A binder to this site on the HPt domain-containing protein of Puccinia graminis f. sp. tritici has to cover aliphatic side chains on a mostly helical surface while accommodating the polar and charged groups around them. All structures and effects on binding described here are computed, and none has been tested by experiment.

Target sequence: MSSGIINSLIIAEIAQHGYDHLESVIRSYLSRSIPTIRELERLVETSEYERLAEEANFLKRIAASMGVTRVHVLSTSIAIQSKSNPLRHEHLQLVQQIRLLQRQNSRAEEELLHILSSRRRR

Starting nanobody (VHH) sequence: EVQLVESGGGLVQAGGSLRLSCAASGRTFGIDEMGWFRQAPGKERTFVARINWSDGSTYYADSVKGRFTISRDNAKNTVYLQMNSLKPEDTAIYYCAAFVRISKNRRRLYWGQGTQVTVSS

Backbone model:
Amino acid sequence: MSSGIINSLIIAEIAQHGYDHLESVIRSYLSRSIPTIRELERLVETSEYERLAEEANFLKRIAASMGVTRVHVLSTSIAIQSKSNPLRHEHLQLVQQIRLLQRQNSRAEEELLHILSSRRRR
Amino acid sequence: EVQLVESGGGLVQAGGSLRLSCAASGRTFGIDEMGWFRQAPGKERTFVARINWSDGSTYYADSVKGRFTISRDNAKNTVYLQMNSLKPEDTAIYYCAAFVRISKNRRRLYWGQGTQVTVSS
């Protein structure tokens, strides 16, 4: 998918409600997404797949609302795979997907913070 | 400036289909992305679908993926939303949106006036 990291239409729609609102929504996303991904890393290491699916679904919902496109896609895939009682091959795929998810969310953080700095009032 | 005009809304039975169109006019050479949002009565406007104007890549909200298809005709500056397997939950005013480059570092979001879609059970 060449849809990018951020859905620009969603960000623009949020931004129409003002900078303070955009900042609040972005910071809320980051404050929830970063610890959630850390928890996914822990849960995959302990093979707690039911809880892994729950946390991945939470991340999926907040990423969709913020327009964090690649995090949304990856968290959806992780949630689905976690519910299928993963075998050894699927477990290794989950570990790799969670590592990619962390990198994509870090890139999203950089872009979201850049959007805030570039849109700062006046 | 850019003007957006939606068409194709109406009343349809659950399970039915509709096709929405949105024609852009005015300073359309800077269109980067076009898409659709919808607003149900008493609710906030939510994202439905987006298409990148240059490469045609698409992105959908989870609630419509697999049922709705966004497409474009660059020559006509028109975006389409094919809506299949419609549900009562799809009932909303559908708004066309365009994200348009207005200068080298500035983009602006434009909206149509909306078209009503009503899905009866």

Residues are numbered sequentially along each chain, not by an antibody scheme. In the starting design, which is the initial running best, binder Glu33, Phe37 and Arg50 surround target Leu9. Binder Phe47 lies against target Asn7 and Ile10, while binder Tyr59 and Asp62 form hydrogen bonds to target His72.

Mutating binder Glu33 to Val, in CDR1, is predicted to diminish binding. Both side chains rest against target Leu9. Valine is a natural partner for leucine, but it is shorter than glutamate and uncharged, so the loss may reflect a need for reach or polarity.

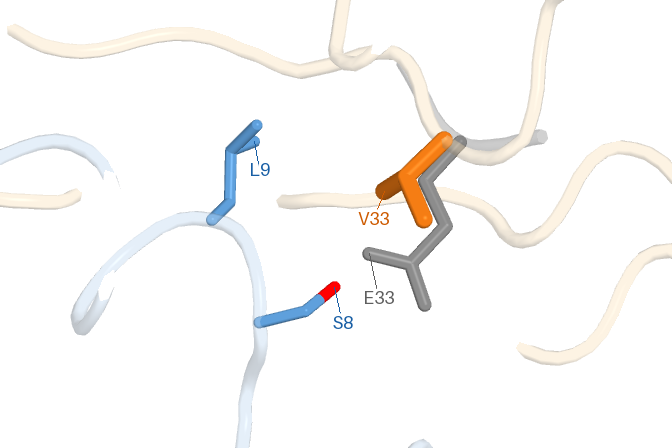
Glu33 to Val is shown with the old side chain in gray, the new one in orange, and target Ser8 and Leu9 in blue. Each close-up shows one of several predicted models, with close polar atoms joined by dashes; the text goes by what most predictions agree on, which may be fewer bonds.

Changing binder Glu33 to His is expected to reduce affinity sharply. Glutamate meets target Leu9, whereas the histidine design has no reliable modeled placement. A rigid ring may fit poorly where a flexible chain lies.

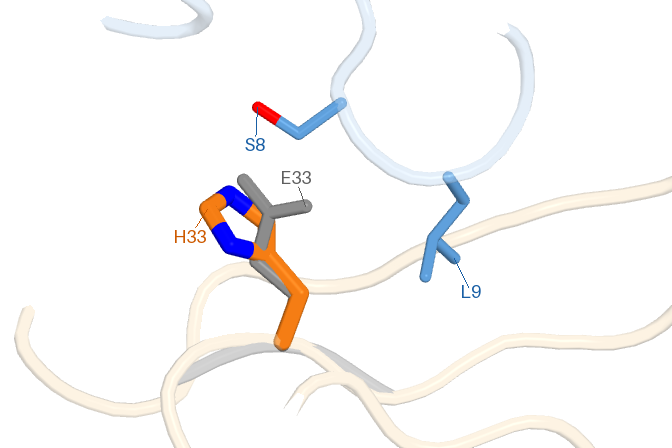
Glu33 to His is overlaid on the earlier pose beside target Ser8 and Leu9.

Two CDR3 mutations, Phe99 to Leu and Asn105 to Trp, are together predicted to boost binding. Phenylalanine touches target Ser8 and Ala12, while the smaller leucine keeps only Ser8. Neither residue at binder position 105 makes a lasting contact with the target. The contacts do not explain the gain, and neither mutation can be credited alone. Both are carried forward in the new running best.

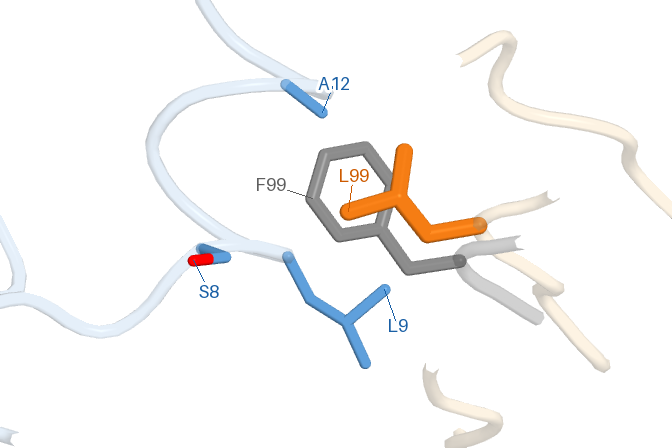
Phe99 to Leu is shown with target Ser8, Leu9 and Ala12.

Combining Glu33 to Tyr with Gly35 to Glu, both in CDR1, is predicted to diminish binding greatly. In the running best, Glu33 sits against target Leu9 and Gly35 just grazes it, but this design yields no dependable complex. A bulky ring, a new charge beside the leucine, or both could be responsible.

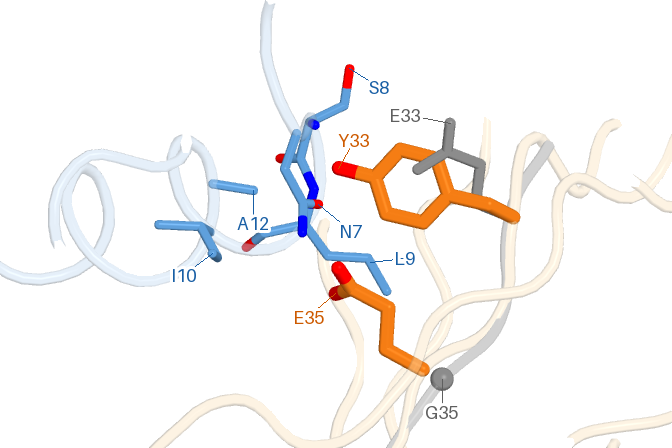
Glu33 to Tyr and Gly35 to Glu are overlaid on the earlier pose near target Asn7, Ser8, Leu9, Ile10 and Ala12.

With binder Leu99 to Gly, a large reduction in affinity is expected. The side chain that meets target Ser8 is removed, and the nanobody's position becomes uncertain. Lost packing and a more flexible CDR3 are both plausible causes.

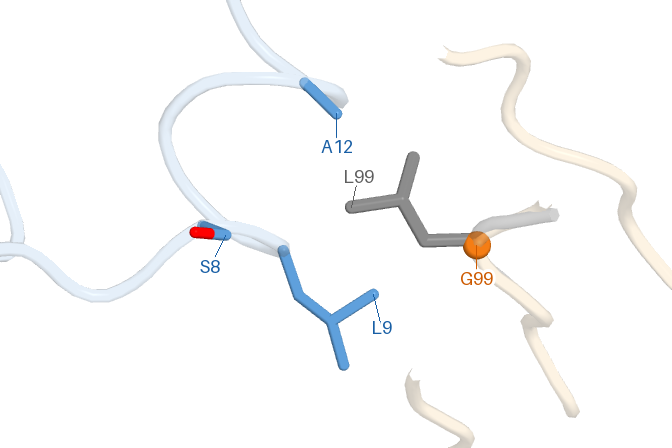
Leu99 to Gly is superimposed on the earlier pose with target Ser8, Leu9 and Ala12.

At the same position, Leu99 to Tyr is predicted to diminish binding substantially. Tyrosine trades the contact with target Ser8 for one with Ala12 and a hydrogen bond to target Arg119. The nanobody shifts, and its Trp111 no longer lies against target Gln16. The new bond apparently does not make up for the disturbance elsewhere.

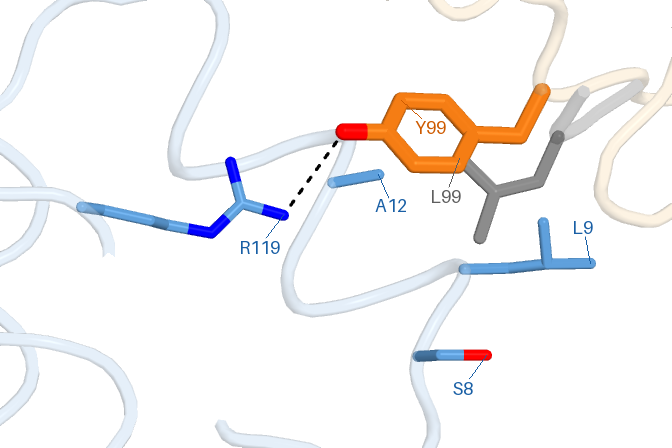
Leu99 to Tyr is shown with target Ser8, Leu9, Ala12 and Arg119.

A design carrying Glu33 to Gln and Gly35 to Ile is expected to have much reduced affinity. Both original residues border target Leu9, and no credible pose emerges after the change. Glutamine preserves the shape of glutamate without its charge, while isoleucine adds branched bulk, so charge loss and crowding cannot be told apart.

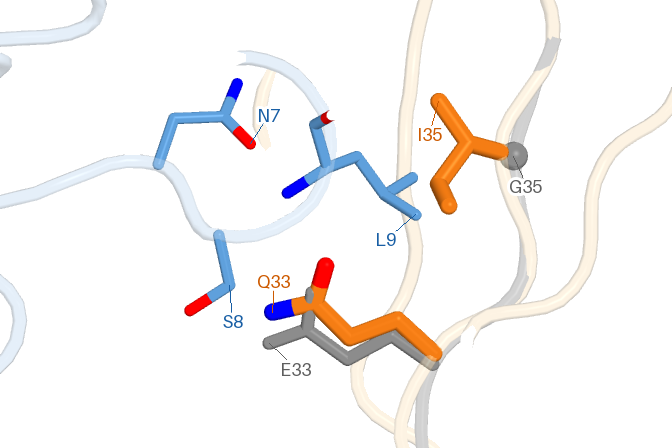
Glu33 to Gln and Gly35 to Ile are overlaid on the earlier pose beside target Asn7, Ser8 and Leu9.

Pairing binder Gly35 to Arg with the CDR2 mutation Tyr59 to Arg is predicted to diminish binding severely. Tyrosine lies along target Asn7 and Thr69 and hydrogen-bonds to His72, while the glycine adjoins target Leu9. The new design cannot be placed with confidence, perhaps because a long, charged side chain is hard to bury next to that leucine.

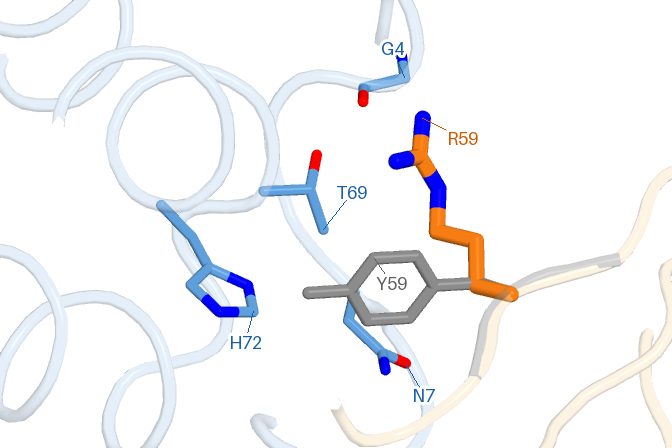
Tyr59 to Arg is superimposed on the earlier pose with target Gly4, Asn7, Thr69 and His72.

Binder Gly35 to Trp together with Tyr59 to Ile is expected to reduce affinity greatly. The modeled complex is too uncertain to assign contacts. Isoleucine cannot reproduce the hydrogen bond to target His72, and tryptophan may crowd target Leu9, but this design does not separate the two effects.

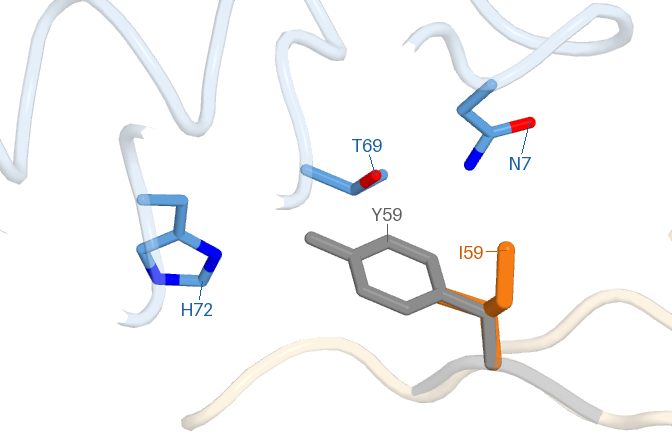
Tyr59 to Ile is overlaid on the earlier pose near target Asn7, Thr69 and His72.

The single binder mutation Tyr59 to Asn is expected to enhance affinity. The short amide only brushes target Asn7 and Thr69 and gives up the hydrogen bond to His72. Meanwhile, binder Arg50 gains a hydrogen bond to target Asn7, suggesting that a smaller neighbor lets the arginine settle more favorably. This design becomes the running best, with Asn59 joining Leu99 and Trp105.

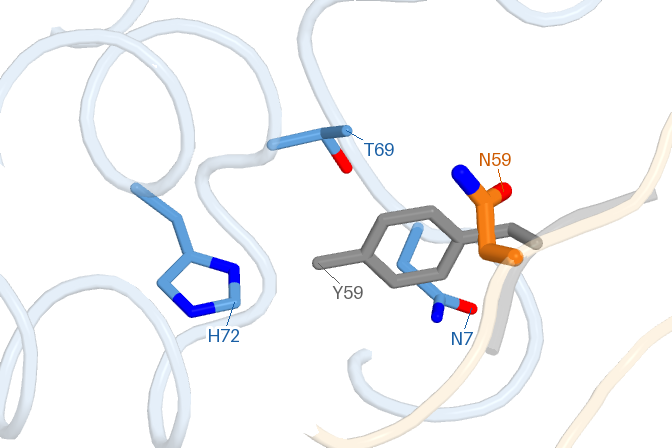
Tyr59 to Asn is shown with target Asn7, Thr69 and His72.

In CDR2, Arg50 to Leu is predicted to diminish binding sharply. Leucine still meets target Leu9 but loses both the packing and the hydrogen bond with target Asn7. Target Ser8 gains a hydrogen bond from binder Glu33 and loses its contact with binder Leu99. Arginine appears to suit this spot because it offers both an aliphatic stem and a hydrogen-bonding tip.

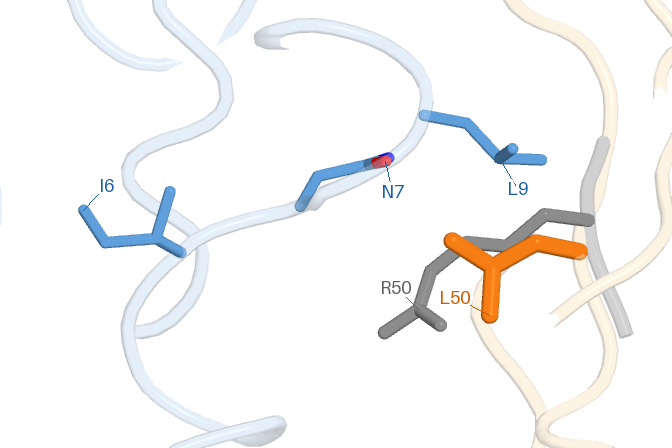
Arg50 to Leu is shown with target Ile6, Asn7 and Leu9.

For binder Arg50 to Ile combined with Leu109 to Val in CDR3, a steep reduction in affinity is expected. No trustworthy pose results. Isoleucine cannot replace the hydrogen bond from arginine to target Asn7, and valine may be too short to span target Ala12, Glu13 and Gln16 as leucine does. Either could contribute.

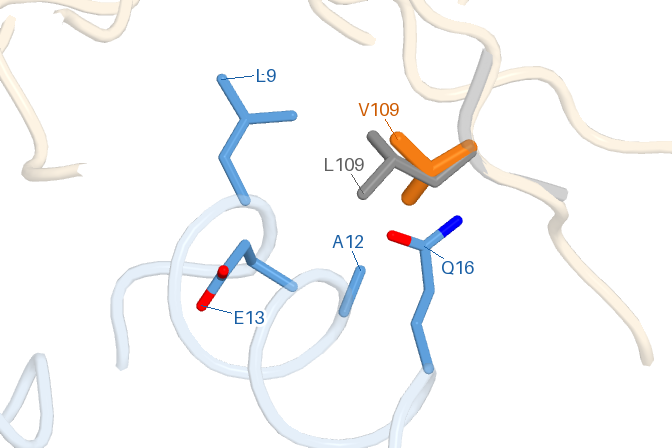
Leu109 to Val is overlaid on the earlier pose with target Leu9, Ala12, Glu13 and Gln16.

On its own, binder Gly35 to Trp is predicted to diminish binding greatly. Glycine makes only glancing contact with target Leu9, yet replacing it is enough to leave the complex poorly defined. Its value probably lies in the space it leaves for the leucine.

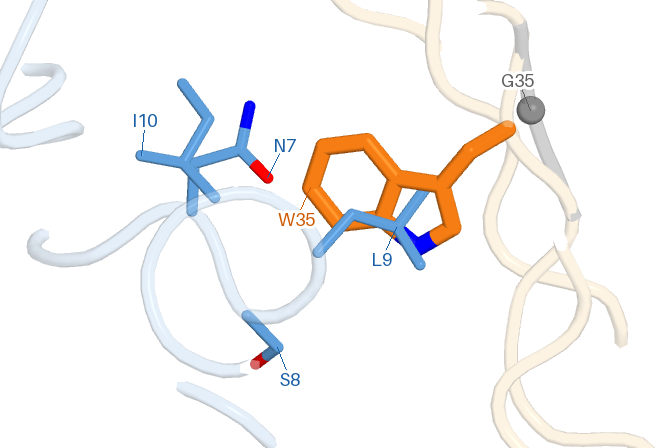
Gly35 to Trp is superimposed on the earlier pose near target Asn7, Ser8, Leu9 and Ile10.

Introducing Gly35 to Val and Leu109 to Gln into the binder is expected to reduce affinity substantially. The design finds no convincing position on the target. Valine may intrude on target Leu9, while glutamine brings a polar amide to the place where leucine covers target Ala12, Glu13 and Gln16. Their separate contributions are unknown.

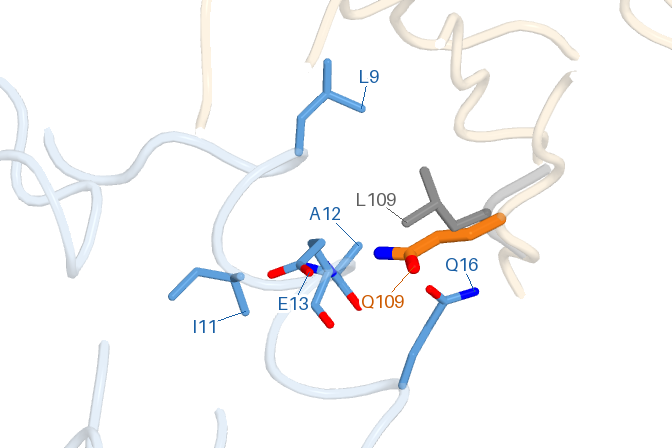
Leu109 to Gln is overlaid on the earlier pose with target Leu9, Ile11, Ala12, Glu13 and Gln16.

Binder Glu33 to Leu is predicted to diminish binding severely. The contact with target Leu9 gives way to an uncertain pose. Since valine and histidine also fall short, glutamate's charge or unbranched shape may matter more here than hydrophobicity, although the contacts do not show which.

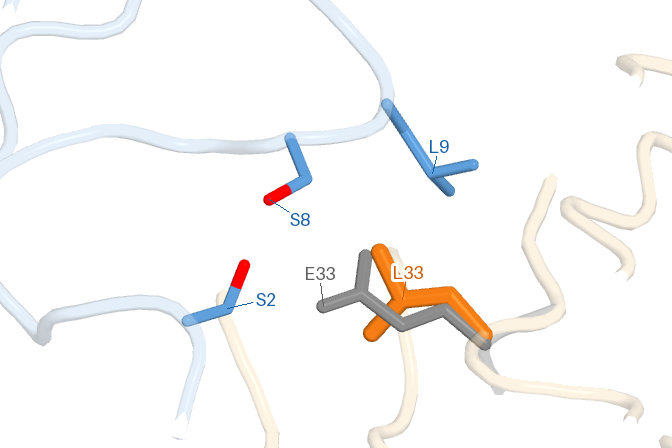
Glu33 to Leu is superimposed on the earlier pose beside target Ser2, Ser8 and Leu9.

The CDR1 mutation Met34 to Phe is expected to leave affinity about the same. Both residues scarcely reach target Leu9, consistent with a hydrophobic side chain that faces mostly away from the interface. The running best keeps methionine.

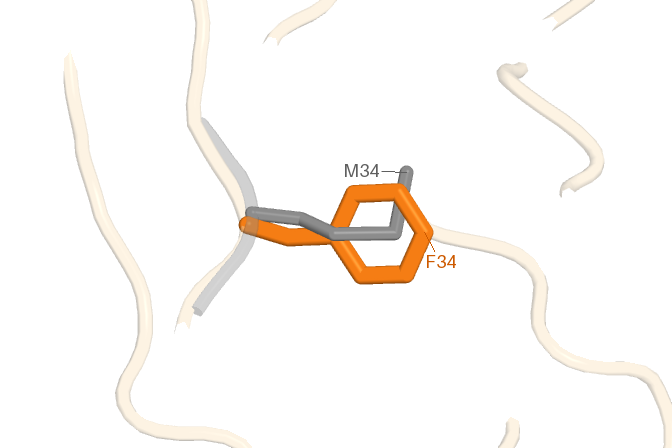
Met34 to Phe is shown with no target residue close enough to be drawn.

Changing binder Gly35 to Asp is predicted to diminish binding sharply. Glycine sits at the edge of target Leu9, whereas the aspartate design has no reliable bound arrangement. Even this short side chain may crowd the leucine, and burying a carboxylate there would probably be costly.

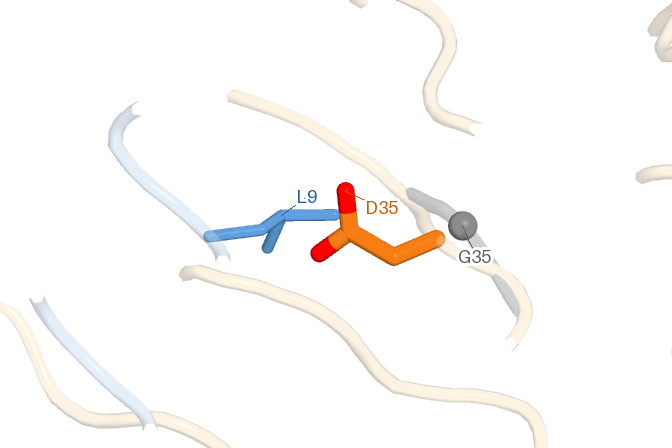
Gly35 to Asp is overlaid on the earlier pose beside target Leu9.

The best design overall carries Tyr59 to Asn, Phe99 to Leu and Asn105 to Trp. Together these are predicted to boost binding greatly over the starting nanobody, and the interface is modeled with moderate confidence.

Final sequence: EVQLVESGGGLVQAGGSLRLSCAASGRTFGIDEMGWFRQAPGKERTFVARINWSDGSTNYADSVKGRFTISRDNAKNTVYLQMNSLKPEDTAIYYCAALVRISKWRRRLYWGQGTQVTVSS

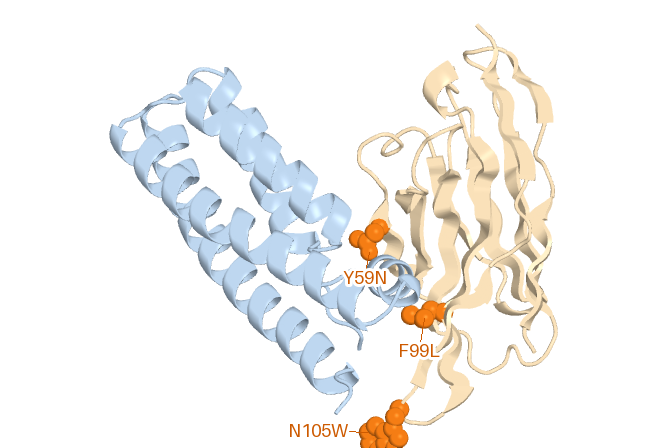
The final complex is shown with the target in pale blue, the binder in pale orange, and the side chains that differ from the start as orange spheres.

The predictions favor a binder that surrounds target Leu9 without crowding it, using glutamate at position 33, an aromatic ring at 37 and glycine at 35. They favor arginine at binder position 50, which touches that leucine and hydrogen-bonds to target Asn7, with the small, polar asparagine at 59. In CDR3, leucine at 99 is preferred to glycine or tyrosine, though its advantage over phenylalanine is seen only alongside Trp105.

The rest of the modeled interface rests on binder residues never mutated alone. Leu109 covers target Ala12, Glu13 and Gln16, and Phe47 meets target Asn7 and Ile10. Arg45 forms a salt bridge with target Glu13, while Asp62 and Trp111 hydrogen-bond to target His72 and Gln16, respectively. The predictions argue against adding a side chain at binder position 35, and against making Glu33 or Arg50 aliphatic simply because they lie next to a leucine.